Student: The target is a dTTP/UTP pyrophosphatase from Clostridia, or possibly one domain of it. The binder is a 75-residue minibinder.

Target sequence: MILASRSPRRIELLKKLVSSFKIIIPEVEEIKVGNAELICLENAKLKAFAVAKNFPDEVVIGADTVVALNGEILGKPIDKAQNELFLKKLSGSVHEVLTGYAVIFGKKEFFGIEKTQVIFNDLSETEILDYVSSEDGLDKAGGYAIQNGKFVKKIVGSYDNVVGFPTERIENILKDLKVIV

Starting binder: NKEAKKLDSEFKKIEKIFLARMDDIQKEVDKIIKENQGKEGNRDEYDYLMKGYRKLSKRYEKVKDEYQKLKKLLQ

The predicted pose of the binder on its target:
Amino acid sequence: MILASRSPRRIELLKKLVSSFKIIIPEVEEIKVGNAELICLENAKLKAFAVAKNFPDEVVIGADTVVALNGEILGKPIDKAQNELFLKKLSGSVHEVLTGYAVIFGKKEFFGIEKTQVIFNDLSETEILDYVSSEDGLDKAGGYAIQNGKFVKKIVGSYDNVVGFPTERIENILKDLKVIV
Amino acid sequence: NKEAKKLDSEFKKIEKIFLARMDDIQKEVDKIIKENQGKEGNRDEYDYLMKGYRKLSKRYEKVKDEYQKLKKLLQ
Repeated sequence: MILASRSPRRIELLKKLVSSFKIIIPEVEEIKVGNAELICLENAKLKAFAVAKNFPDEVVIGADTVVALNGEILGKPIDKAQNELFLKKLSGSVHEVLTGYAVIFGKKEFFGIEKTQVIFNDLSETEILDYVSSEDGLDKAGGYAIQNGKFVKKIVGSYDNVVGFPTERIENILKDLKVIV
Repeated sequence: NKEAKKLDSEFKKIEKIFLARMDDIQKEVDKIIKENQGKEGNRDEYDYLMKGYRKLSKRYEKVKDEYQKLKKLLQ
């Protein structure tokens, strides 16, 4: 089994489902134009296929996560200033986290999208600046980690999906493929 | 100035065409996503549509980049 991702968070979440797997970082030209659904699904599929084409006897898993606020896609912040801007936009509002997924095993392909609504607390300037200074958000869509319990008021959907991996969805597919029990 | 404004107007018309065509493809893909959510899916139709979408997206980005270069030269 191969995870087509460099994300430490996806690695940890897949460990919940399987005892061992290989990590292969896909080299793909990701799409950036389109709505959140199309972007996350196509990029997840591109990542999984880029690896799976060389490993036809392996189950290959790809994923891509997008944060959307009122139709605006919030990617990974380019710097601390953009991270601060993102958190100010998210403060006291509702946004969506979408993870596209693809599971490829030989000729079998499974793909879809998991959506989760995330409701933020009103964030103080101090909370925002302290988090931005940690640089923890720079490698994350939307500029934040869900594990920061102070930011999130409520999640409607899957917590693991907000982390970056639709664990229950992937588990069901792996059971259907009979690679887990 | 006049030439920059004319260029902007012409680009806006071209942009509208690209985005409308891409939106049409996205609507068809959305139907496929809903039908295949977590199931062994209709890969051929999805792949065909997304091949067209990627080609349009790349062409749109190239046209947009050319427009930005020309706009800068006219200033």

Where do they meet?

Tutor: The site spans a target loop from E29 to N35, the following helix with L38, L41, E42 and K45, and a strand from K108 to I113. Two binder helices lie against the target's loop and helix, and the loop joining them runs along the strand. All structures and binding effects here are computed, and none is measured.

Student: Each variant is built on the running best and compared with it, beginning with the starting binder. What does Y53L do?

Tutor: Its predicted effect is strongly negative. Y53, in the binder's second helix, rests against target L38 and hydrogen bonds to the backbone of target V33. With leucine, the model finds no reliable placement for the binder. Leucine is hydrophobic but shorter and has no hydroxyl, so this spot probably needs more than a greasy side chain.

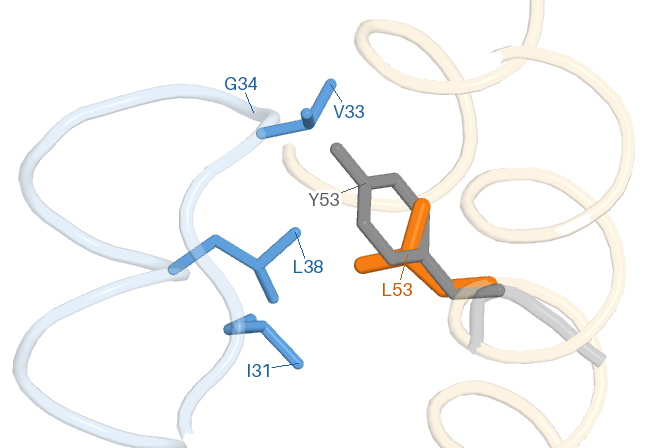
Y53L beside target I31, V33, G34 and L38, with the old side chain gray, the new one orange and target residues blue. Each close-up shows one of several predicted models, with close polar atoms joined by dashes; only those that persist from model to model count as bonds in the text.

Student: What about K58Y, further along that helix?

Tutor: That variant is more likely to bind, by the model, and becomes the running best. K58 forms a salt bridge with target E29. Tyrosine instead hydrogen bonds to that residue's backbone and lies against both E29 and target I31. Binder S57 also gains contact with I31, and binder E61 with target K32. A ring that covers the loop plausibly offers more than an exposed charge pair.

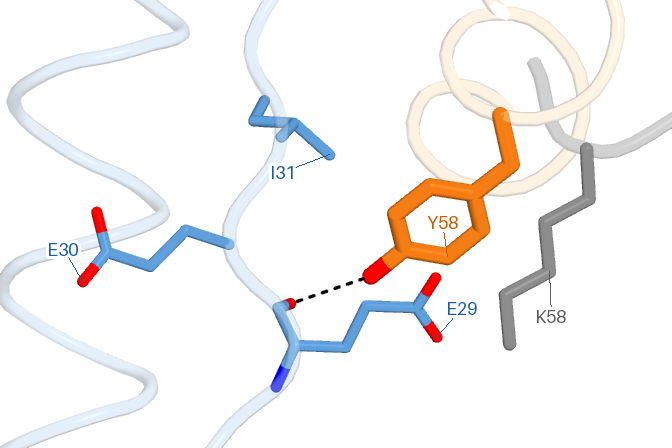
K58Y with target E29, E30 and I31.

Student: And S57N, next door?

Tutor: The predicted effect is large and negative. S57 sits against target I31 and hydrogen bonds to the backbone of target V33. Asparagine touches V33 but loses both interactions, and binder Y53 and R54 also come away from I31. New contacts elsewhere do not compensate. I infer that the larger side chain crowds the target loop.

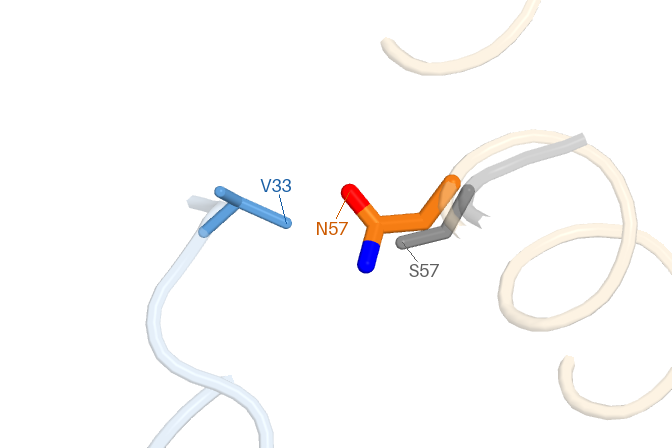
S57N near target V33, with the old binder laid onto the new pose.

Student: How does K39Y fare, in the binder's connecting loop?

Tutor: It makes binding less likely, by the model. K39 only grazes target E109 and F110, while tyrosine reaches target L41, F111, G112 and I113. However, binder Y46 loses its hydrogen bond to target E42. That loss may contribute, though the contacts do not fully explain the result. A side chain can touch more of the target without helping the design.

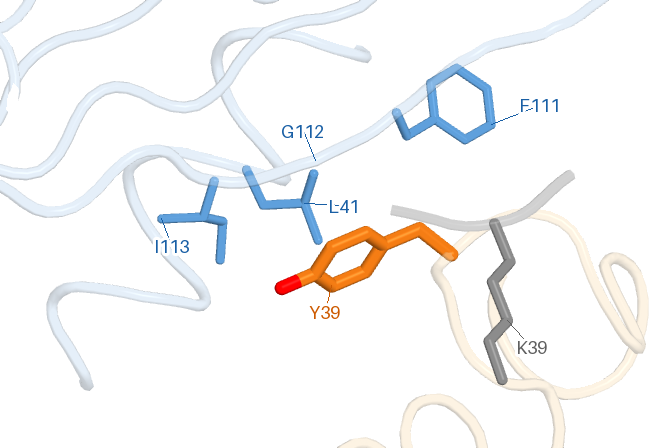
K39Y with target L41, F111, G112 and I113, the old binder laid onto the new pose.

Student: What happens with G38Q, in the same loop?

Tutor: This swap has a negative predicted effect. Binder G38 makes a backbone-to-backbone hydrogen bond with target F111. Glutamine holds no lasting contact, the binder shifts, and its Y46 leaves target L41, E42 and K45. Glycine can adopt backbone angles that other residues resist, which may be what lets this loop meet the strand.

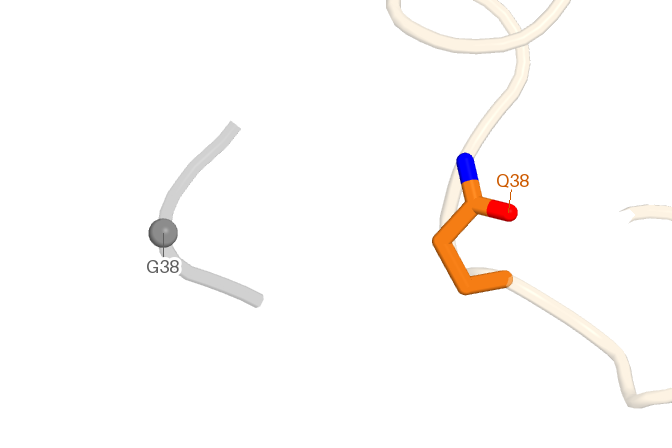
G38Q with the old binder laid onto the new pose and no target residue close enough to draw.

Student: And M50N, in the second helix?

Tutor: By the model, the binder is far less likely to bind. M50 lies across target L38 and E42, and with asparagine no dependable complex emerges. A short, polar amide is probably a poor substitute for a long, flexible side chain covering a leucine.

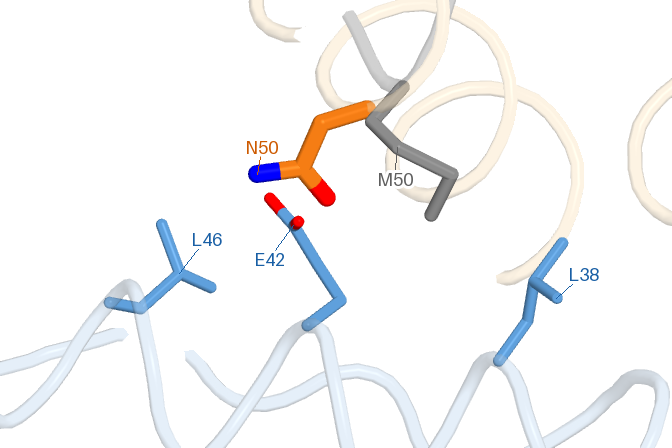
M50N with target L38, E42 and L46, the variant laid onto the earlier design's pose.

Student: What if F18A, Q26Y and Y60I come together?

Tutor: Their combined predicted effect is positive, and all three enter the running best. Position 18, in the first helix, has no consistent target contact before or after. In the same helix, Y26 keeps glutamine's contacts with target N35 and L38 and adds target E37. In the second helix, I60 touches target V33 as the tyrosine does.

The binder also shifts. Its D23 and Y53 gain hydrogen bonds to target N35, while its Y46 trades contacts with target L41, E42 and K45 for a hydrogen bond to K45. With simultaneous swaps, no single one can take the credit.

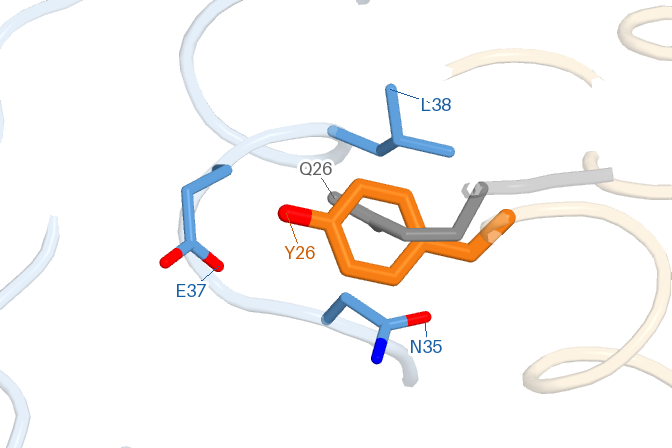
Q26Y with target N35, E37 and L38.

Student: What does R54Q do, in the second helix?

Tutor: It leaves the binder much less likely to bind, by the model. R54 forms a salt bridge with target E42 and stretches across target I31 and L46. Glutamine still touches and hydrogen bonds to E42, but loses the charge pairing and both hydrophobic neighbours. Arginine's length and charge may both matter, and this swap cannot separate them.

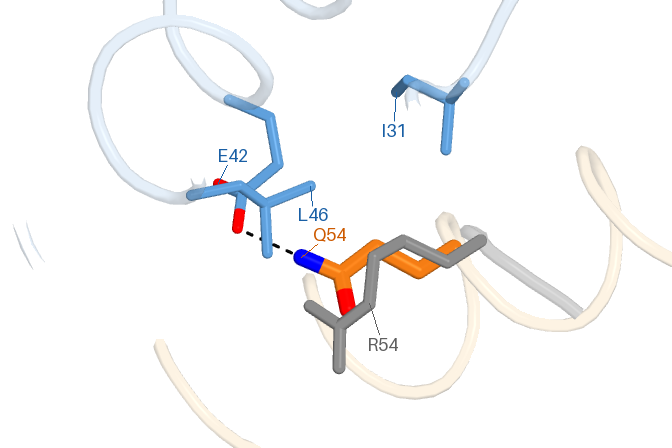
R54Q with target I31, E42 and L46.

Student: How does S57N behave in the present running best?

Tutor: Again the predicted effect is strongly negative. Serine still touches target I31 and bonds to the backbone of target V33, and this time the asparagine variant has no trustworthy placement. The three intervening swaps do not appear to make room for it.

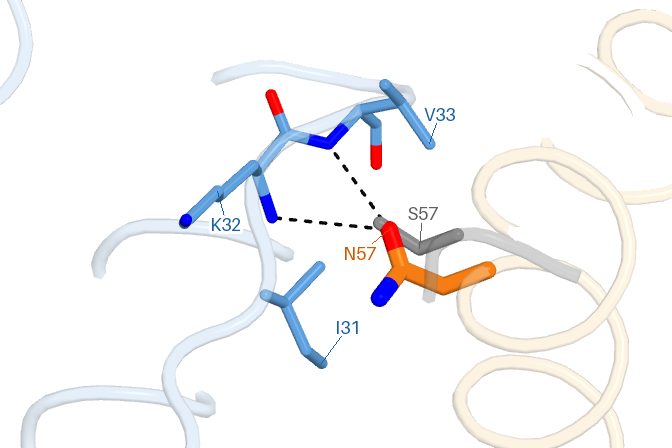
S57N with target I31, K32 and V33.

Student: And S57K?

Tutor: Binding becomes far less likely, by the model. Lysine replaces serine's close fit against the target loop with a long, charged chain, and the predicted complex is again unreliable. Asparagine and lysine differ chemically but are both larger than serine, which suggests that space is the limit.

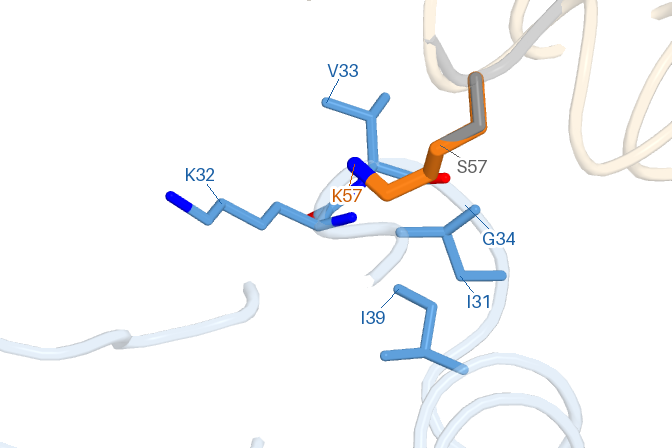
S57K with target I31, K32, V33, G34 and I39, the variant laid onto the earlier design's pose.

Student: What about Y53G?

Tutor: The predicted effect is heavily negative. By now Y53 contacts target I31 and L38 and hydrogen bonds to target N35, including its backbone. Glycine keeps none of this. The binder shifts, and its L19 and M22 gain contacts without making up the loss. Together with leucine, this suggests the site needs tyrosine's combination of ring and hydroxyl. Glycine may also loosen the helix.

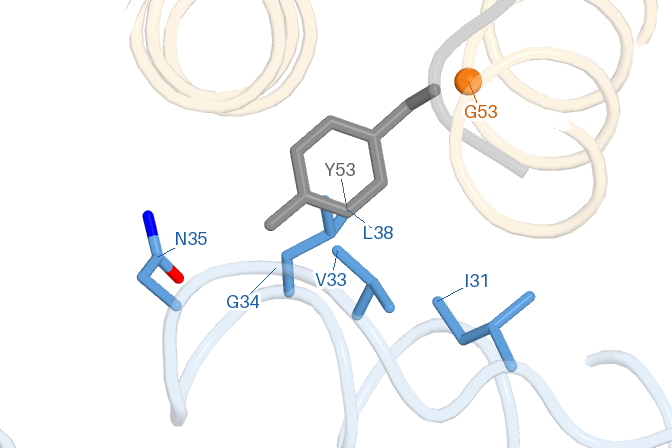
Y53G with target I31, V33, G34, N35 and L38.

Student: And M50R?

Tutor: That variant is much less likely to bind, by the model. Arginine gains a salt bridge with target E42, but gives up methionine's contact with target L38 and brings a positive charge close to target K45. The binder shifts too. Lost hydrophobic cover and charge repulsion probably outweigh the new pairing.

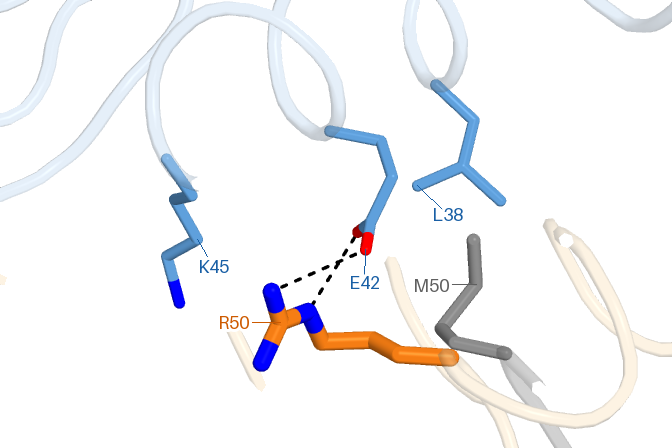
M50R with target L38, E42 and K45.

Student: Back in the first helix, what does Y26S do?

Tutor: Its predicted effect is negative. Y26 rests against target N35, E37 and L38, whereas serine only brushes L38. Binder D23 and Y53 also lose hydrogen bonds to N35, so the change reaches beyond the swapped residue.

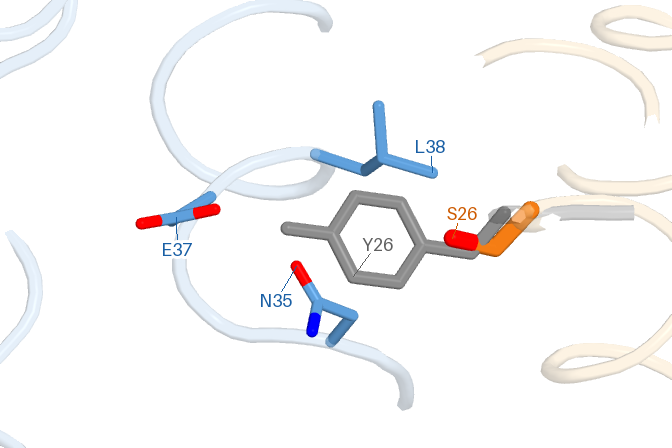
Y26S with target N35, E37 and L38.

Student: And Y26A?

Tutor: It is about as likely to bind as the running best, by the model, so tyrosine stays. Alanine only skims target N35 and L38, which means that losing the ring cannot by itself explain the serine result. Alanine favors helices more than serine does, and may better preserve the neighbouring hydrogen bonds to N35.

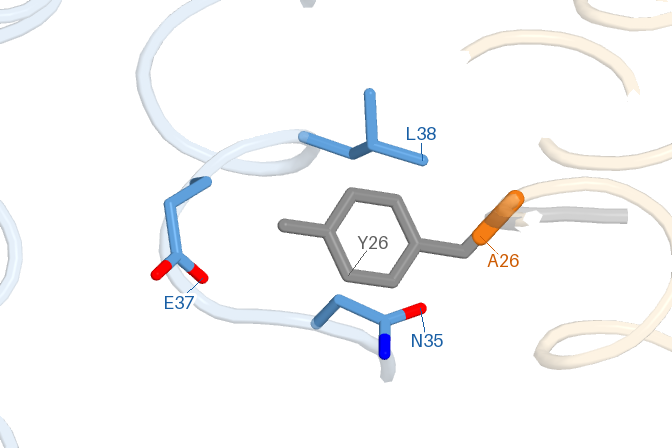
Y26A with target N35, E37 and L38.

Student: What about D23P, one turn earlier?

Tutor: The predicted effect is roughly neutral, and the swap is not kept. Proline loses aspartate's hydrogen bond to target N35 and makes no stable contact of its own. Other contacts rearrange, with binder L19 reaching target V33 and binder I25 reaching target L38. The hydrogen bond seems dispensable, although such tolerance of proline within a helix deserves caution.

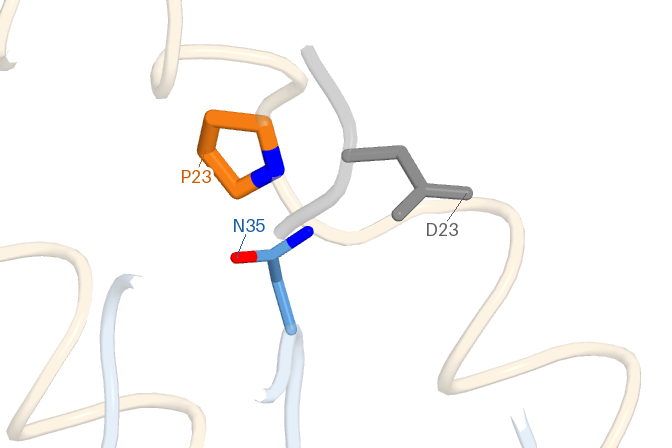
D23P with target N35.

Student: And E61D, in the second helix?

Tutor: By the model, the chance of binding hardly moves, and E61 remains. Glutamate lies against target K32 and forms a salt bridge with it. The shorter aspartate touches target V33 instead. That salt bridge apparently adds little, or the new contact offsets its loss.

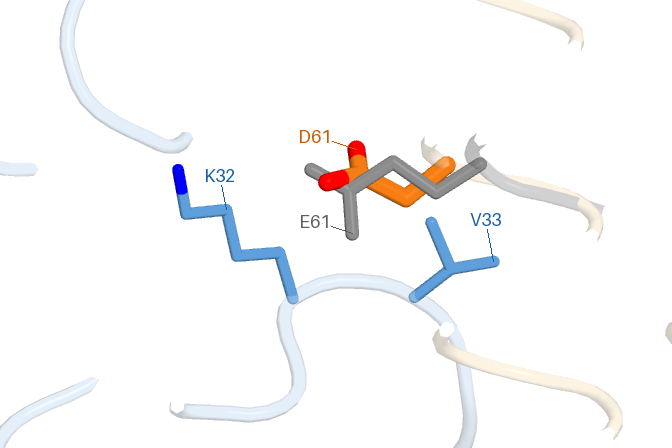
E61D with target K32 and V33.

Student: What does M50N do in this background?

Tutor: It again has a large negative predicted effect. Here asparagine touches target E42 and hydrogen bonds to it, but loses methionine's contact with target L38. Arginine likewise engages E42 and abandons L38, so covering that leucine looks like methionine's main job.

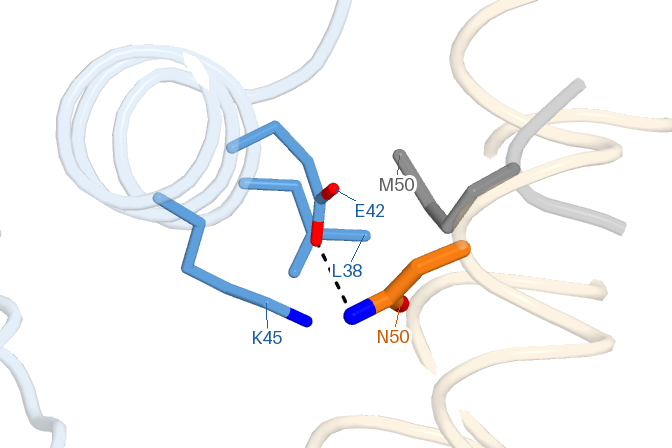
M50N with target L38, E42 and K45.

Student: What about R21K, in the first helix?

Tutor: The variant is more likely to bind, by the model, and becomes the running best. Neither arginine nor lysine holds a contact with the target. Elsewhere, binder I33 gains contact with target L41 and I113, and binder Q37 with target G112, while binder Y46 loses its hydrogen bond to target K45. The effect is presumably indirect, and the contacts do not reveal how it arises.

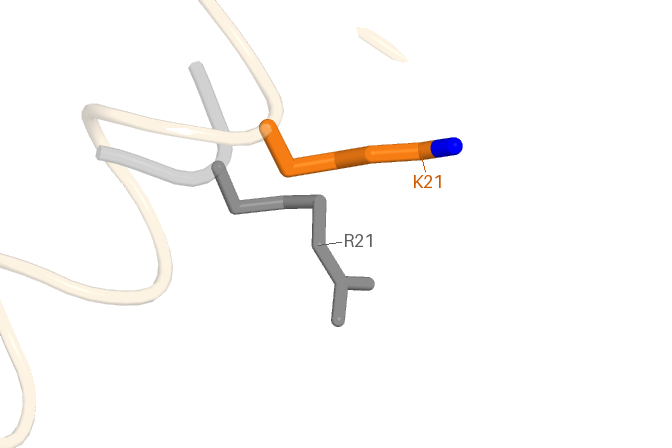
R21K, with no target residue close enough to draw.

Student: Which design is best overall?

Tutor: The one carrying F18A, R21K, Q26Y, K58Y and Y60I. By the model, it is far more likely to bind than the starting binder, and its interface is predicted with confidence.

Final binder: NKEAKKLDSEFKKIEKIALAKMDDIYKEVDKIIKENQGKEGNRDEYDYLMKGYRKLSYRIEKVKDEYQKLKKLLQ

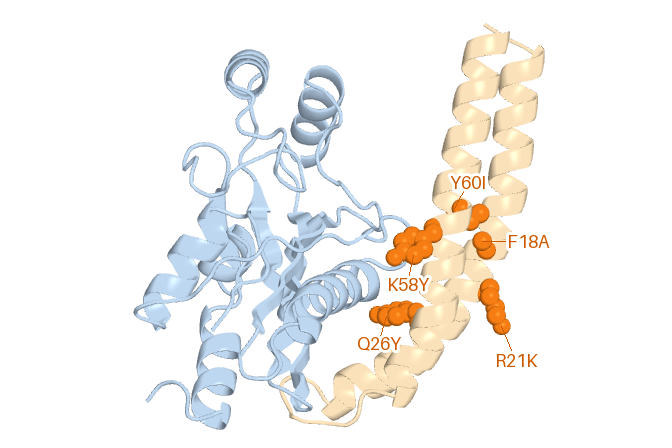
The whole final complex, with the target pale blue, the binder pale orange and side chains that differ from the start as orange spheres.

Student: So what does this target want from a binder?

Tutor: The predictions favor an interface carried by the binder's second helix. Position 50 wants a long hydrophobic side chain such as methionine over target L38. Position 53 wants tyrosine, touching target I31 and L38 while bonding to target N35. Arginine at 54 pairs with target E42 and reaches I31, a small serine at 57 fits against the target loop, and tyrosine at 58 is preferred to lysine beside target E29 and I31.

In the binder's connecting loop, they favor glycine at 38 for backbone pairing with the target strand, and lysine over tyrosine at 39. Positions 23 and 61 look more forgiving, and 26 accepts tyrosine or alanine better than serine. The predictions argue against enlarging 57, shortening 53 or 54, or putting a polar or charged group at 50, even when it gains a bond to target E42.